Designing a nanobody against a Phyllobacterium Lrp family regulator

How does a binder grip a surface where exposed backbone runs between hydrophobic side chains and charged ones? It has to offer hydrogen bonds, nonpolar packing and suitable charges, all close together. That is the problem posed by this site on a DNA-binding Lrp family transcriptional regulator from Phyllobacterium. Structures and outcomes here are computed, not measured, with each change in binding reflecting how a structure prediction model rates the variant's interface.

Target: MKPVFLQLQCFPGKTYEVAAALFEREIVSELYSTSGDYDLLMKIYIPEDQDIGKFINDNVLDIAGIARSLTTMTFTAF

Starting nanobody: QVQLQESGGGLVQPGGSLRLSCAASGFTFSNALMSWVRQAPGEGREWVSDINSSGSNVFYADSVKGRFTIARDNVKNTLYLLMDSLKSDDTAVYYCARRKAYSGYSEQDLYGHWGQGTQVTVSS

Modelled complex:
Amino acid sequence: MKPVFLQLQCFPGKTYEVAAALFEREIVSELYSTSGDYDLLMKIYIPEDQDIGKFINDNVLDIAGIARSLTTMTFTAF
Amino acid sequence: QVQLQESGGGLVQPGGSLRLSCAASGFTFSNALMSWVRQAPGEGREWVSDINSSGSNVFYADSVKGRFTIARDNVKNTLYLLMDSLKSDDTAVYYCARRKAYSGYSEQDLYGHWGQGTQVTVSS
């Protein structure tokens, strides 16, 4: 399994509620609030036999309160 | 082609109620998170409410919480916004919006298609 990182921009005042909904989905490896243009940084593991786009759609982007996302793939862990 | 058509707006007194509808076509409505967004004259767009594909997860802006109810009918492919206890601050054009499916690894604005809007005017 390889980690995938998502940065999420939440609607004003909704970062905590979005974080709670993400935890309820039981997909979160790590989740942080962050400064800058995004509000959350999340590390997840996607099973290698699954379509990444479908996994993100079904498990992350069906959560209310998220305005923008940025997905970063990983290749090599050092 | 995605099409979203809002209706149900109008002129209402403070304290009044309205029900907005959004008829959706050109995509699988039951698979999409849907939203209401509003824009008052001279202001940016304000997110009002989200409802996930099944209707099990909803969010409201603090300015409307307790007064507005978002709902969906996945059989009729229709999104609703039930607005109660309307205030002058609620005067805006209300848009139905669909969240985009994830399509890549770059930054993505998640609301890719918007209706034409329906005007809600709350005046005494």
């Amino acid at each position: 399994m390889k980690p995938v990182f998502l940065q999420l921009q939440c609607f004003p005042g909704k970062t905590y509620e979005v974080a709670a909904a993400l935890f309820e989905r039981e997909i979160v490896s790590e989740l942080y609030s962050t400064s800058g243009d995004y509000d959350l940084l999340m590390k997840i593991y996607i099973p290698e036999d699954q379509d990444i786009g479908k996994f993100i759609n079904d498990n992350v982007l069906d959560i209310a309160g998220i305005a923008r996302s940025l997905t970063t793939m990983t290749f090599t862990a050092f | 082609q995605v099409q979203l058509q809002e209706s149900g707006g109008g002129l209402v007194q403070p304290g009044g109620s309205l029900r907005l509808s959004c008829a959706a076509s050109g995509f699988t409505f039951s698979n999409a998170l849907m939203s209401w967004v509003r824009q008052a004259p001279g202001e940016g767009r304000e997110w009002v409410s989200d409802i996930n594909s099944s209707g099990s997860n909803v969010f409201y802006a603090d300015s409307v919480k307790g007064r507005f109810t978002i709902a969906r009918d996945n059989v009729k492919n229709t999104l609703y916004l039930l607005m109660d206890s309307l205030k002058s601050d609620d005067t805006a054009v209300y848009y139905c919006a669909r969240r985009k499916a994830y399509s890549g690894y770059s930054e993505q604005d998640l609301y890719g298609h918007w209706g034409q809007g329906t005007q809600v005017t709350v005046s005494s």

Numbering is sequential along each chain, with no antibody scheme. Each step alters the reference, meaning the best design so far, and its substitutions are discarded unless it improves on that design.

What happens with N52R and Y102T? Binder N52, in CDR2, rests on target D62, while Y102, in CDR3, lies against target G53, I56, L61 and T71 and hydrogen bonds through its backbone to target N57. The pair comes out far behind in the prediction. No reliable pose emerges, so the lost ring, the bulky arginine or both could be responsible.

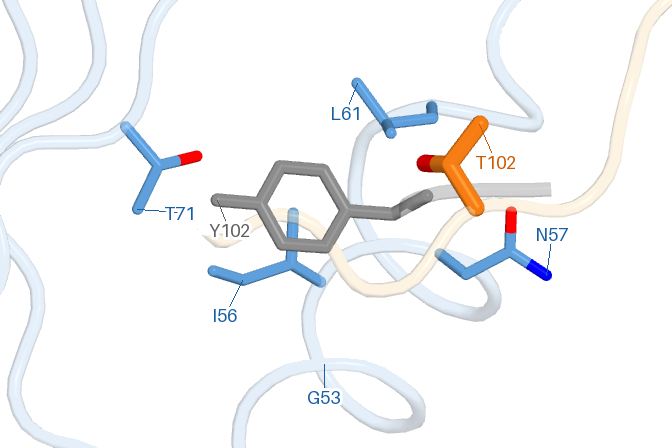
Y102T beside target G53, I56, N57, L61 and T71, with the old side chain gray, the new one orange and target residues blue. Each close-up shows one of several predicted models, with close polar atoms joined by dashes; a bond that most other predictions lack is treated as absent in the text.

How does F59Y fare? This CDR2 phenylalanine touches target K14, E17 and A64. By the model, the variant is far less likely to bind. Its placement is uncertain, but since only a hydroxyl is added, that group may lack room or a polar partner.

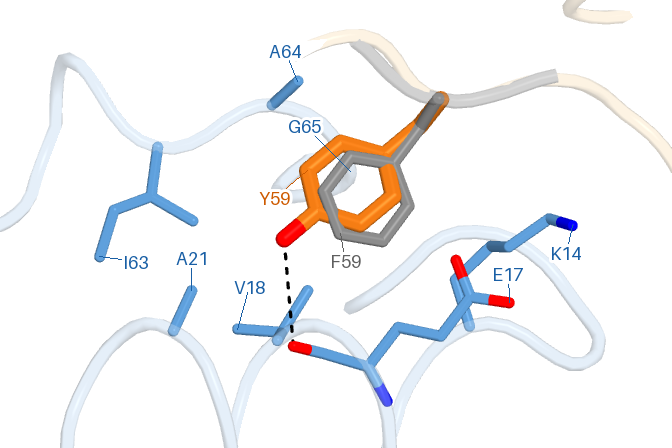
F59Y with target K14, E17 and A64.

What about Q108R with L110P in CDR3? Q108 pairs backbone to backbone with target S69, and L110 does so with target A67 while contacting L61 and I66 through S69. This step underperforms in silico. The model settles on no pose; proline has no amide hydrogen and may break the pairing, though the arginine could also contribute.

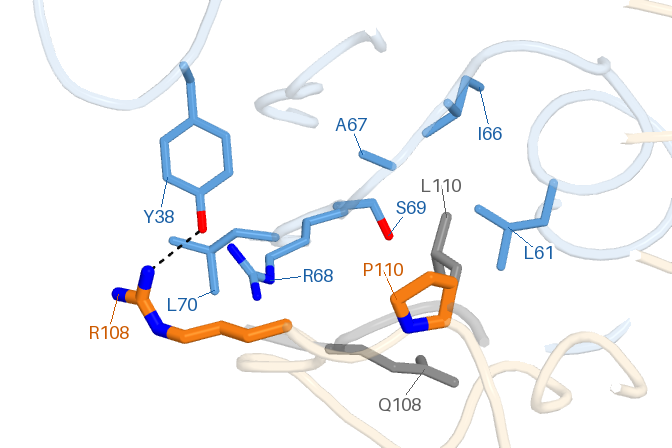
Q108R and L110P near target L61 and I66 through L70.

What do N57Q and F59W do in CDR2? Binder N57 hydrogen bonds to the backbone of target A64, and F59 meets target K14, E17 and A64. The prediction puts this pair far behind. There are no dependable contacts to read, but both side chains grow and may crowd the interface.

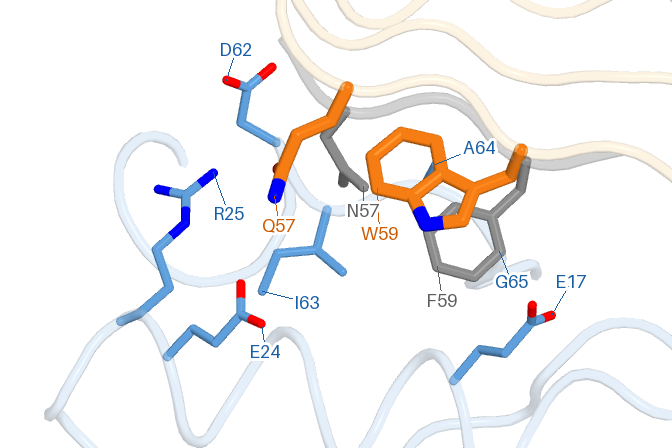
N57Q and F59W, laid onto the earlier pose, near target E17, R25 and A64.

And S53F with N57R? In CDR2, S53 hydrogen bonds to target D62 through side chain and backbone, while binder N57 reaches the backbone of target A64. Binding becomes far less likely, by the model. The complex is unresolved, perhaps because large residues replace small hydrogen bonding ones.

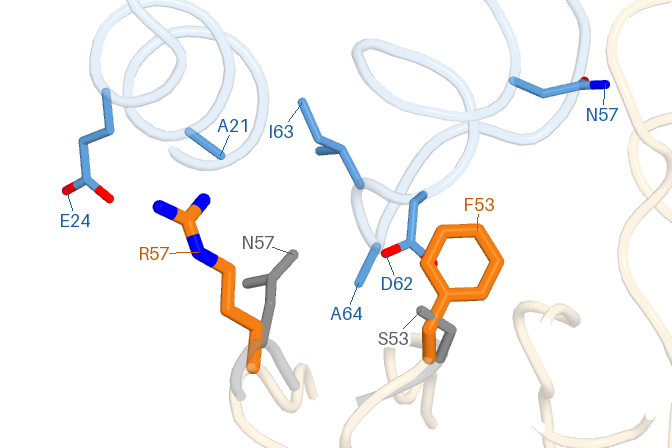
S53F and N57R, laid onto the earlier pose, near target D62 and A64.

Where do F59I and R99M lead? F59 sits against target K14, E17 and A64, and R99, in CDR3, hydrogen bonds to the backbone of target L61, I63 and I66. The variant greatly underperforms in silico. It has no trustworthy pose, and either the missing ring or methionine's lack of side chain donors could explain the drop.

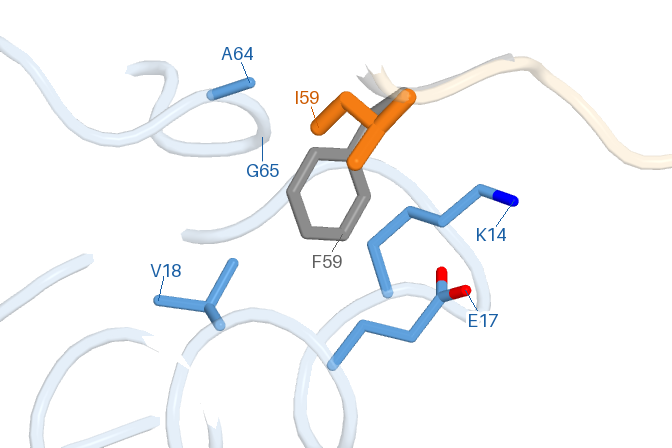
F59I, laid onto the earlier pose, near target K14, E17 and A64.

What is the effect of L33F? This CDR1 leucine lies on target D62, I63 and A64. Phenylalanine comes out far behind in the prediction. The model cannot place the binder with confidence, which suggests that a broad, rigid ring fits this spot poorly.

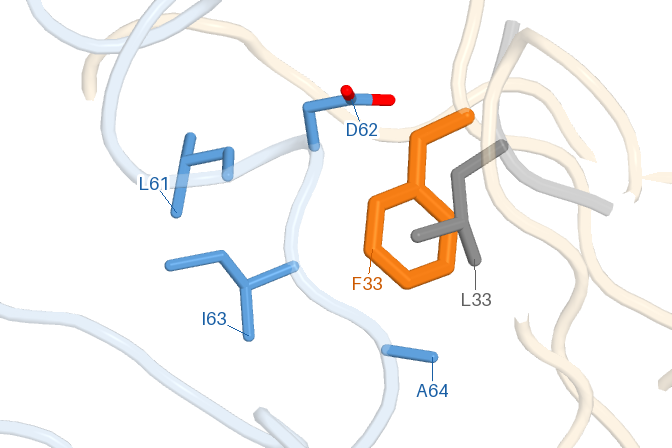
L33F beside target L61 through A64.

What follows from Y102F? The CDR3 tyrosine covers target G53, I56, L61 and T71. The variant is more likely to bind, by the model, and becomes the reference. F102 keeps G53, I56, T71 and its backbone hydrogen bond to target N57, though it leaves L61. This largely nonpolar patch probably suits a ring with no hydroxyl to pull away from water.

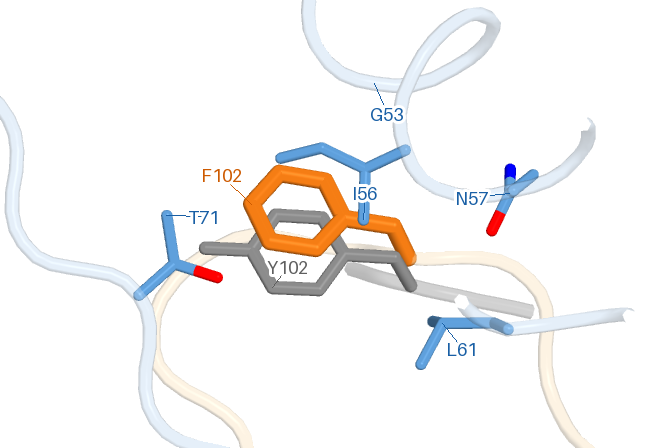
Y102F with target G53, I56, N57, L61 and T71.

How do S53K and Y111A compare? S53 hydrogen bonds to target D62, and Y111, in CDR3, only grazes target I66 in the reference. The pair outperforms it in silico, and both substitutions are carried forward. K53 forms a salt bridge with target D58, rests on target D62 and keeps its backbone bond there, while A111 scarcely reaches target A67. Binder N52 gains a hydrogen bond to target D62, and framework K65 a salt bridge with target E17. Charge pairing is a plausible cause, but neither substitution is tested alone.

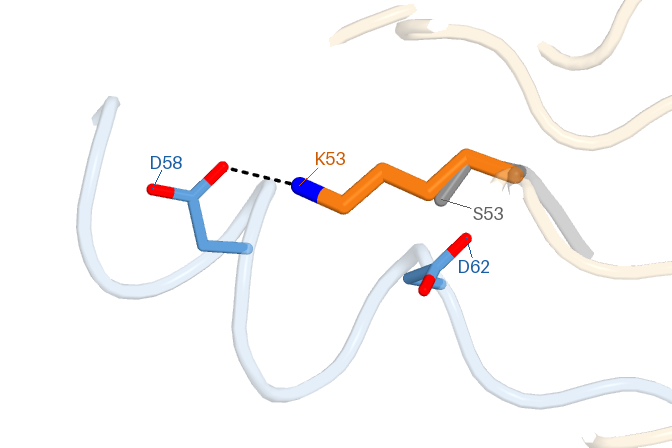
S53K beside target D58 and D62.

What comes of G104S and E107W in CDR3? G104 brushes target T71, while E107 hydrogen bonds to target Y38 and forms a salt bridge with R68. The model finds this variant far less likely to bind. No clear pose results; losing the charge pair may be costly, and serine may also restrict the loop.

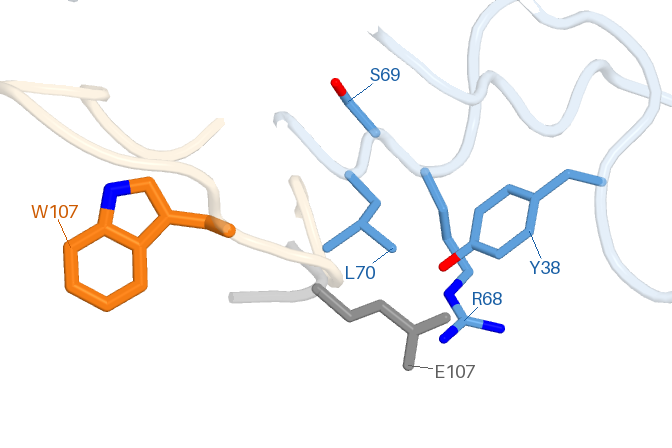
E107W with target Y38, R68, S69 and L70.

How does L33V turn out? The CDR1 leucine now contacts target D62 and I63. Valine underperforms by a wide margin in silico. It reaches only D62, binder N52 loses its hydrogen bond to that residue, and R99 lets go of target L61, although binder D50 and D109 gain contacts with target F11 and R68, respectively. Given the phenylalanine result, leucine's size and shape seem to matter.

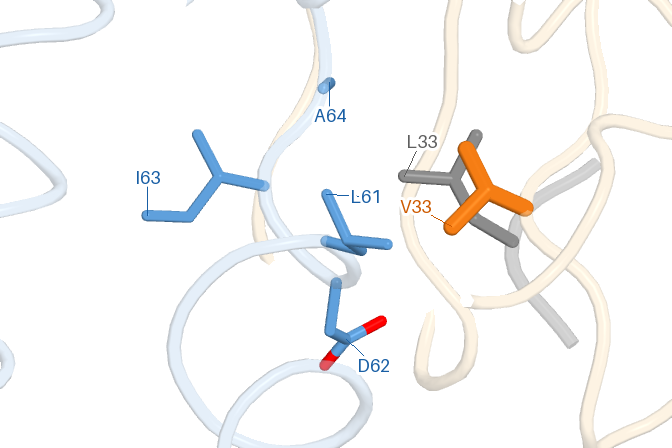
L33V beside target L61 through A64.

What does N57S do? The CDR2 asparagine hydrogen bonds to the backbone of target A64. In the prediction, serine comes out far behind. That bond survives, binder N52 gains one to the backbone of target D62, and L33 loses touch with target I63. These small shifts do not explain so large a drop.

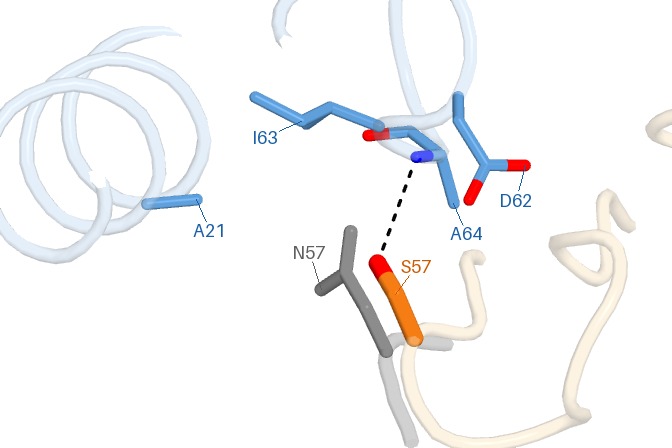
N57S near target A21, D62, I63 and A64.

What about R99Y? The CDR3 arginine bonds to the backbone of target L61, I63 and I66 and leans on L61 and I66. With tyrosine, binding is far less likely by the model. The pose is uncertain, but a single hydroxyl presumably cannot replace a guanidinium group that donates to several carbonyls at once.

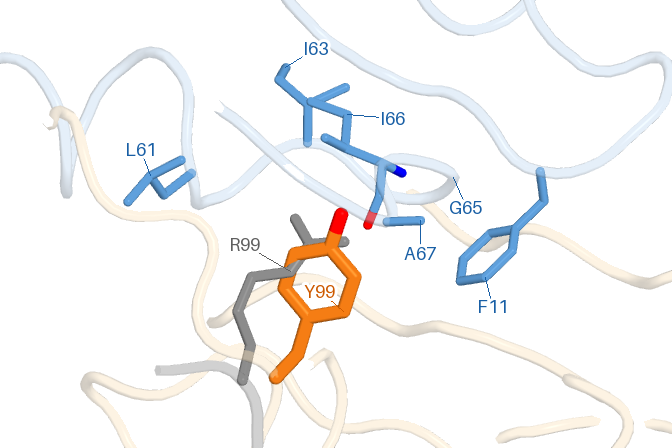
R99Y, laid onto the earlier pose, near target L61, I63 and I66.

What happens when N57W joins F102L? Binder N57 holds the backbone of target A64, and F102 covers target G53, I56 and T71. This step greatly underperforms in silico. Without a reliable complex, the effect of tryptophan's bulk in CDR2 cannot be separated from that of the lost CDR3 ring.

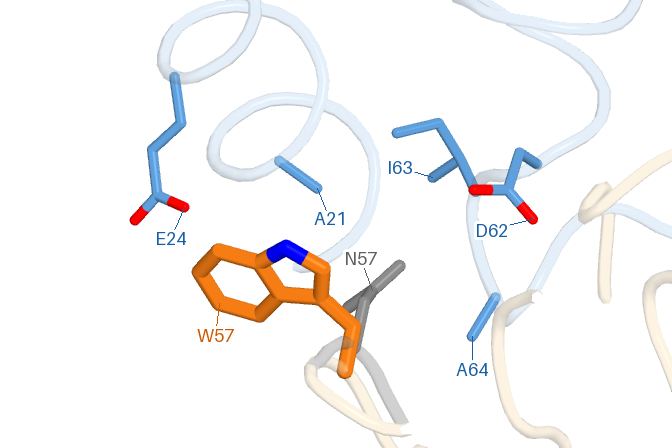
N57W, laid onto the earlier pose, near target A21, E24 and A64.

How do N57E and Q108D fare? Binder N57 bonds to the target backbone at A64, and Q108 at S69. The pair lands far behind in the prediction. E57 forms a salt bridge with target R25 but sits near the like charge of E24, and D108 loses the backbone pairing, only skimming target A67 and R68. Binder N52, K65 and R99 also lose contacts, so the new salt bridge apparently cannot offset the wider disruption.

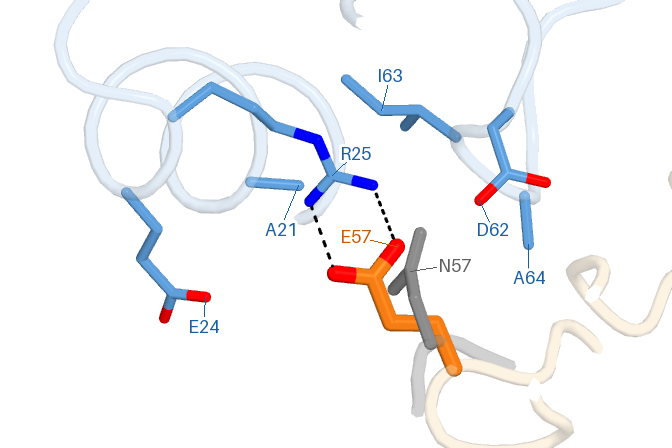
N57E with target E24, R25 and A64.

What do K53R and V58I bring to CDR2? K53 pairs with target D58 and rests on target D62, while V58 hardly meets target A64. The variant comes out ahead in the prediction and becomes the reference. R53 forms salt bridges with both aspartates and hydrogen bonds to the backbone of target N57. I58 stays peripheral, and binder N57 now also packs against target A64. Arginine's broader bonding is a likely reason, though isoleucine may contribute.

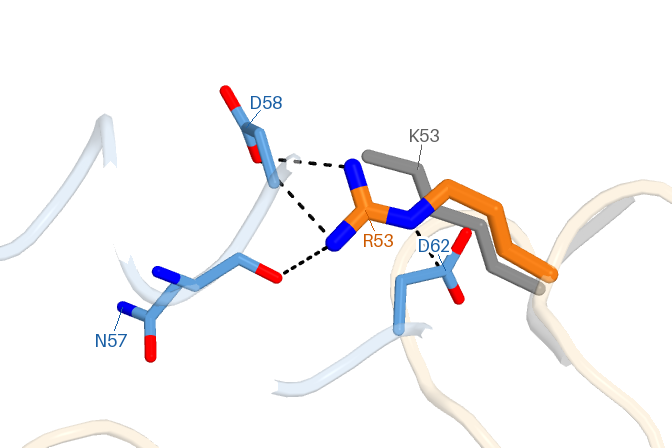
K53R beside target N57, D58 and D62.

Where do F102L and G104L leave CDR3? F102 lies on target G53, I56 and T71, and G104 just reaches T71. By the model, the variant is less likely to bind. L102 keeps its backbone bond and touches target I56 and L61, while L104 takes up T71 and binder Y105 loses it. Binder R53 and R99 also shed contacts, though D109 gains one with target R68. The leucines may fill this patch less well than the ring does.

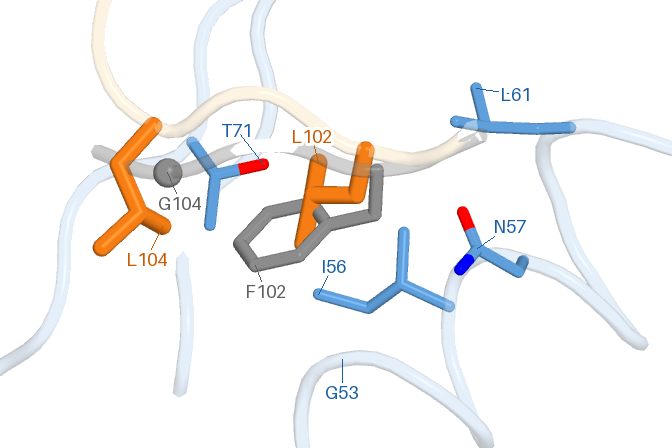
F102L and G104L with target G53, I56, L61 and T71.

And L33K with L110F? L33 touches target D62 and I63, while L110 nestles among target L61, I66, A67 and R68. The combination underperforms heavily in silico. No convincing pose is found; burying a charge under CDR1 or overfilling the space under CDR3 could account for it.

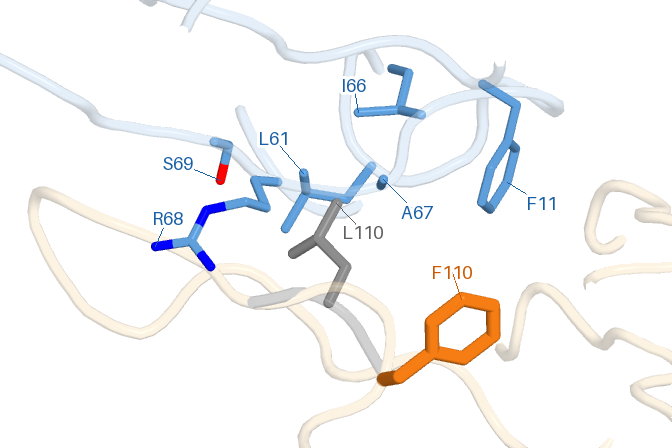
L110F, laid onto the earlier pose, near target L61, I66, A67 and R68.

What results from N57D and A101L? Binder N57 bonds to and rests on target A64, and A101, in CDR3, lightly contacts target N57 and L61. The prediction places this step behind the reference. D57 keeps the A64 contacts and L101 settles on target N57, but binder R99 and E107 lose their packing against target I66 and R68, respectively. The added charge or the added bulk may shift the fit.

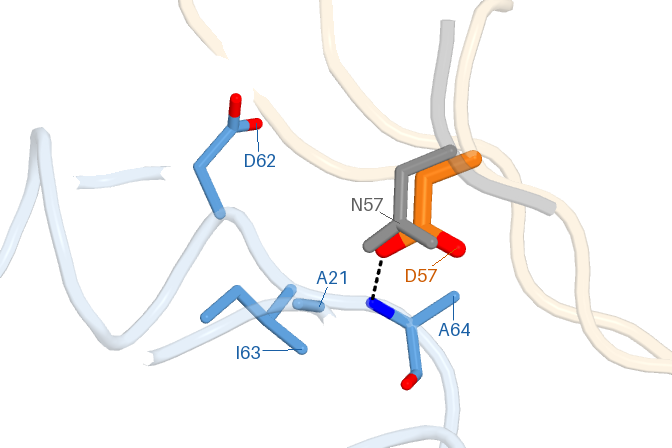
N57D near target A21, D62, I63 and A64.

Which design is best overall? It carries S53R, V58I, Y102F and Y111A, has a confidently predicted interface and is, by the model, far more likely to bind than the starting nanobody.

Final nanobody: QVQLQESGGGLVQPGGSLRLSCAASGFTFSNALMSWVRQAPGEGREWVSDINRSGSNIFYADSVKGRFTIARDNVKNTLYLLMDSLKSDDTAVYYCARRKAFSGYSEQDLAGHWGQGTQVTVSS

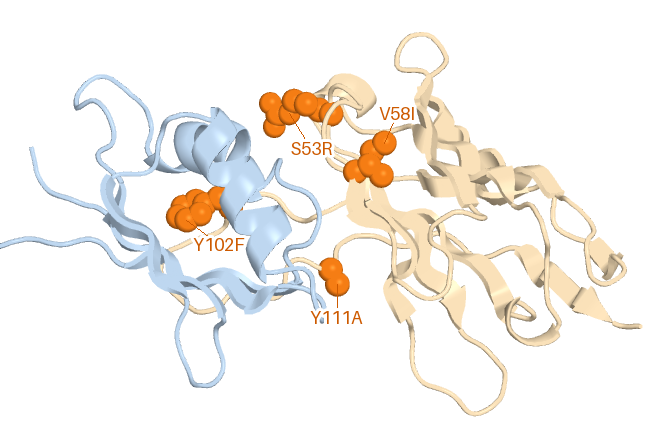
The final complex, with the target pale blue, the binder pale orange and side chains that differ from the start as orange spheres.

What, then, does this target want from a binder? The predictions favor partners for its exposed backbone: arginine at binder position 99 for target L61, I63 and I66, asparagine at 57 for target A64, and backbone pairing from 108 and 110 with target S69 and A67. Among charges, they favor a positive residue at 53, with arginine in the best design, facing target D58 and D62, and retaining glutamate at 107 near target Y38 and R68. For packing, they favor leucine at binder 33 and 110 and phenylalanine at 59 and 102, while 111 appears not to need a large side chain.

The predictions argue against resizing binder L33, putting a hydroxyl on either phenylalanine, or replacing binder N57 or R99, all of which single substitutions support. Proline or phenylalanine at 110 and tryptophan at 107 also look best avoided, although those lessons, like the preference at 53, rest on paired substitutions and are less certain.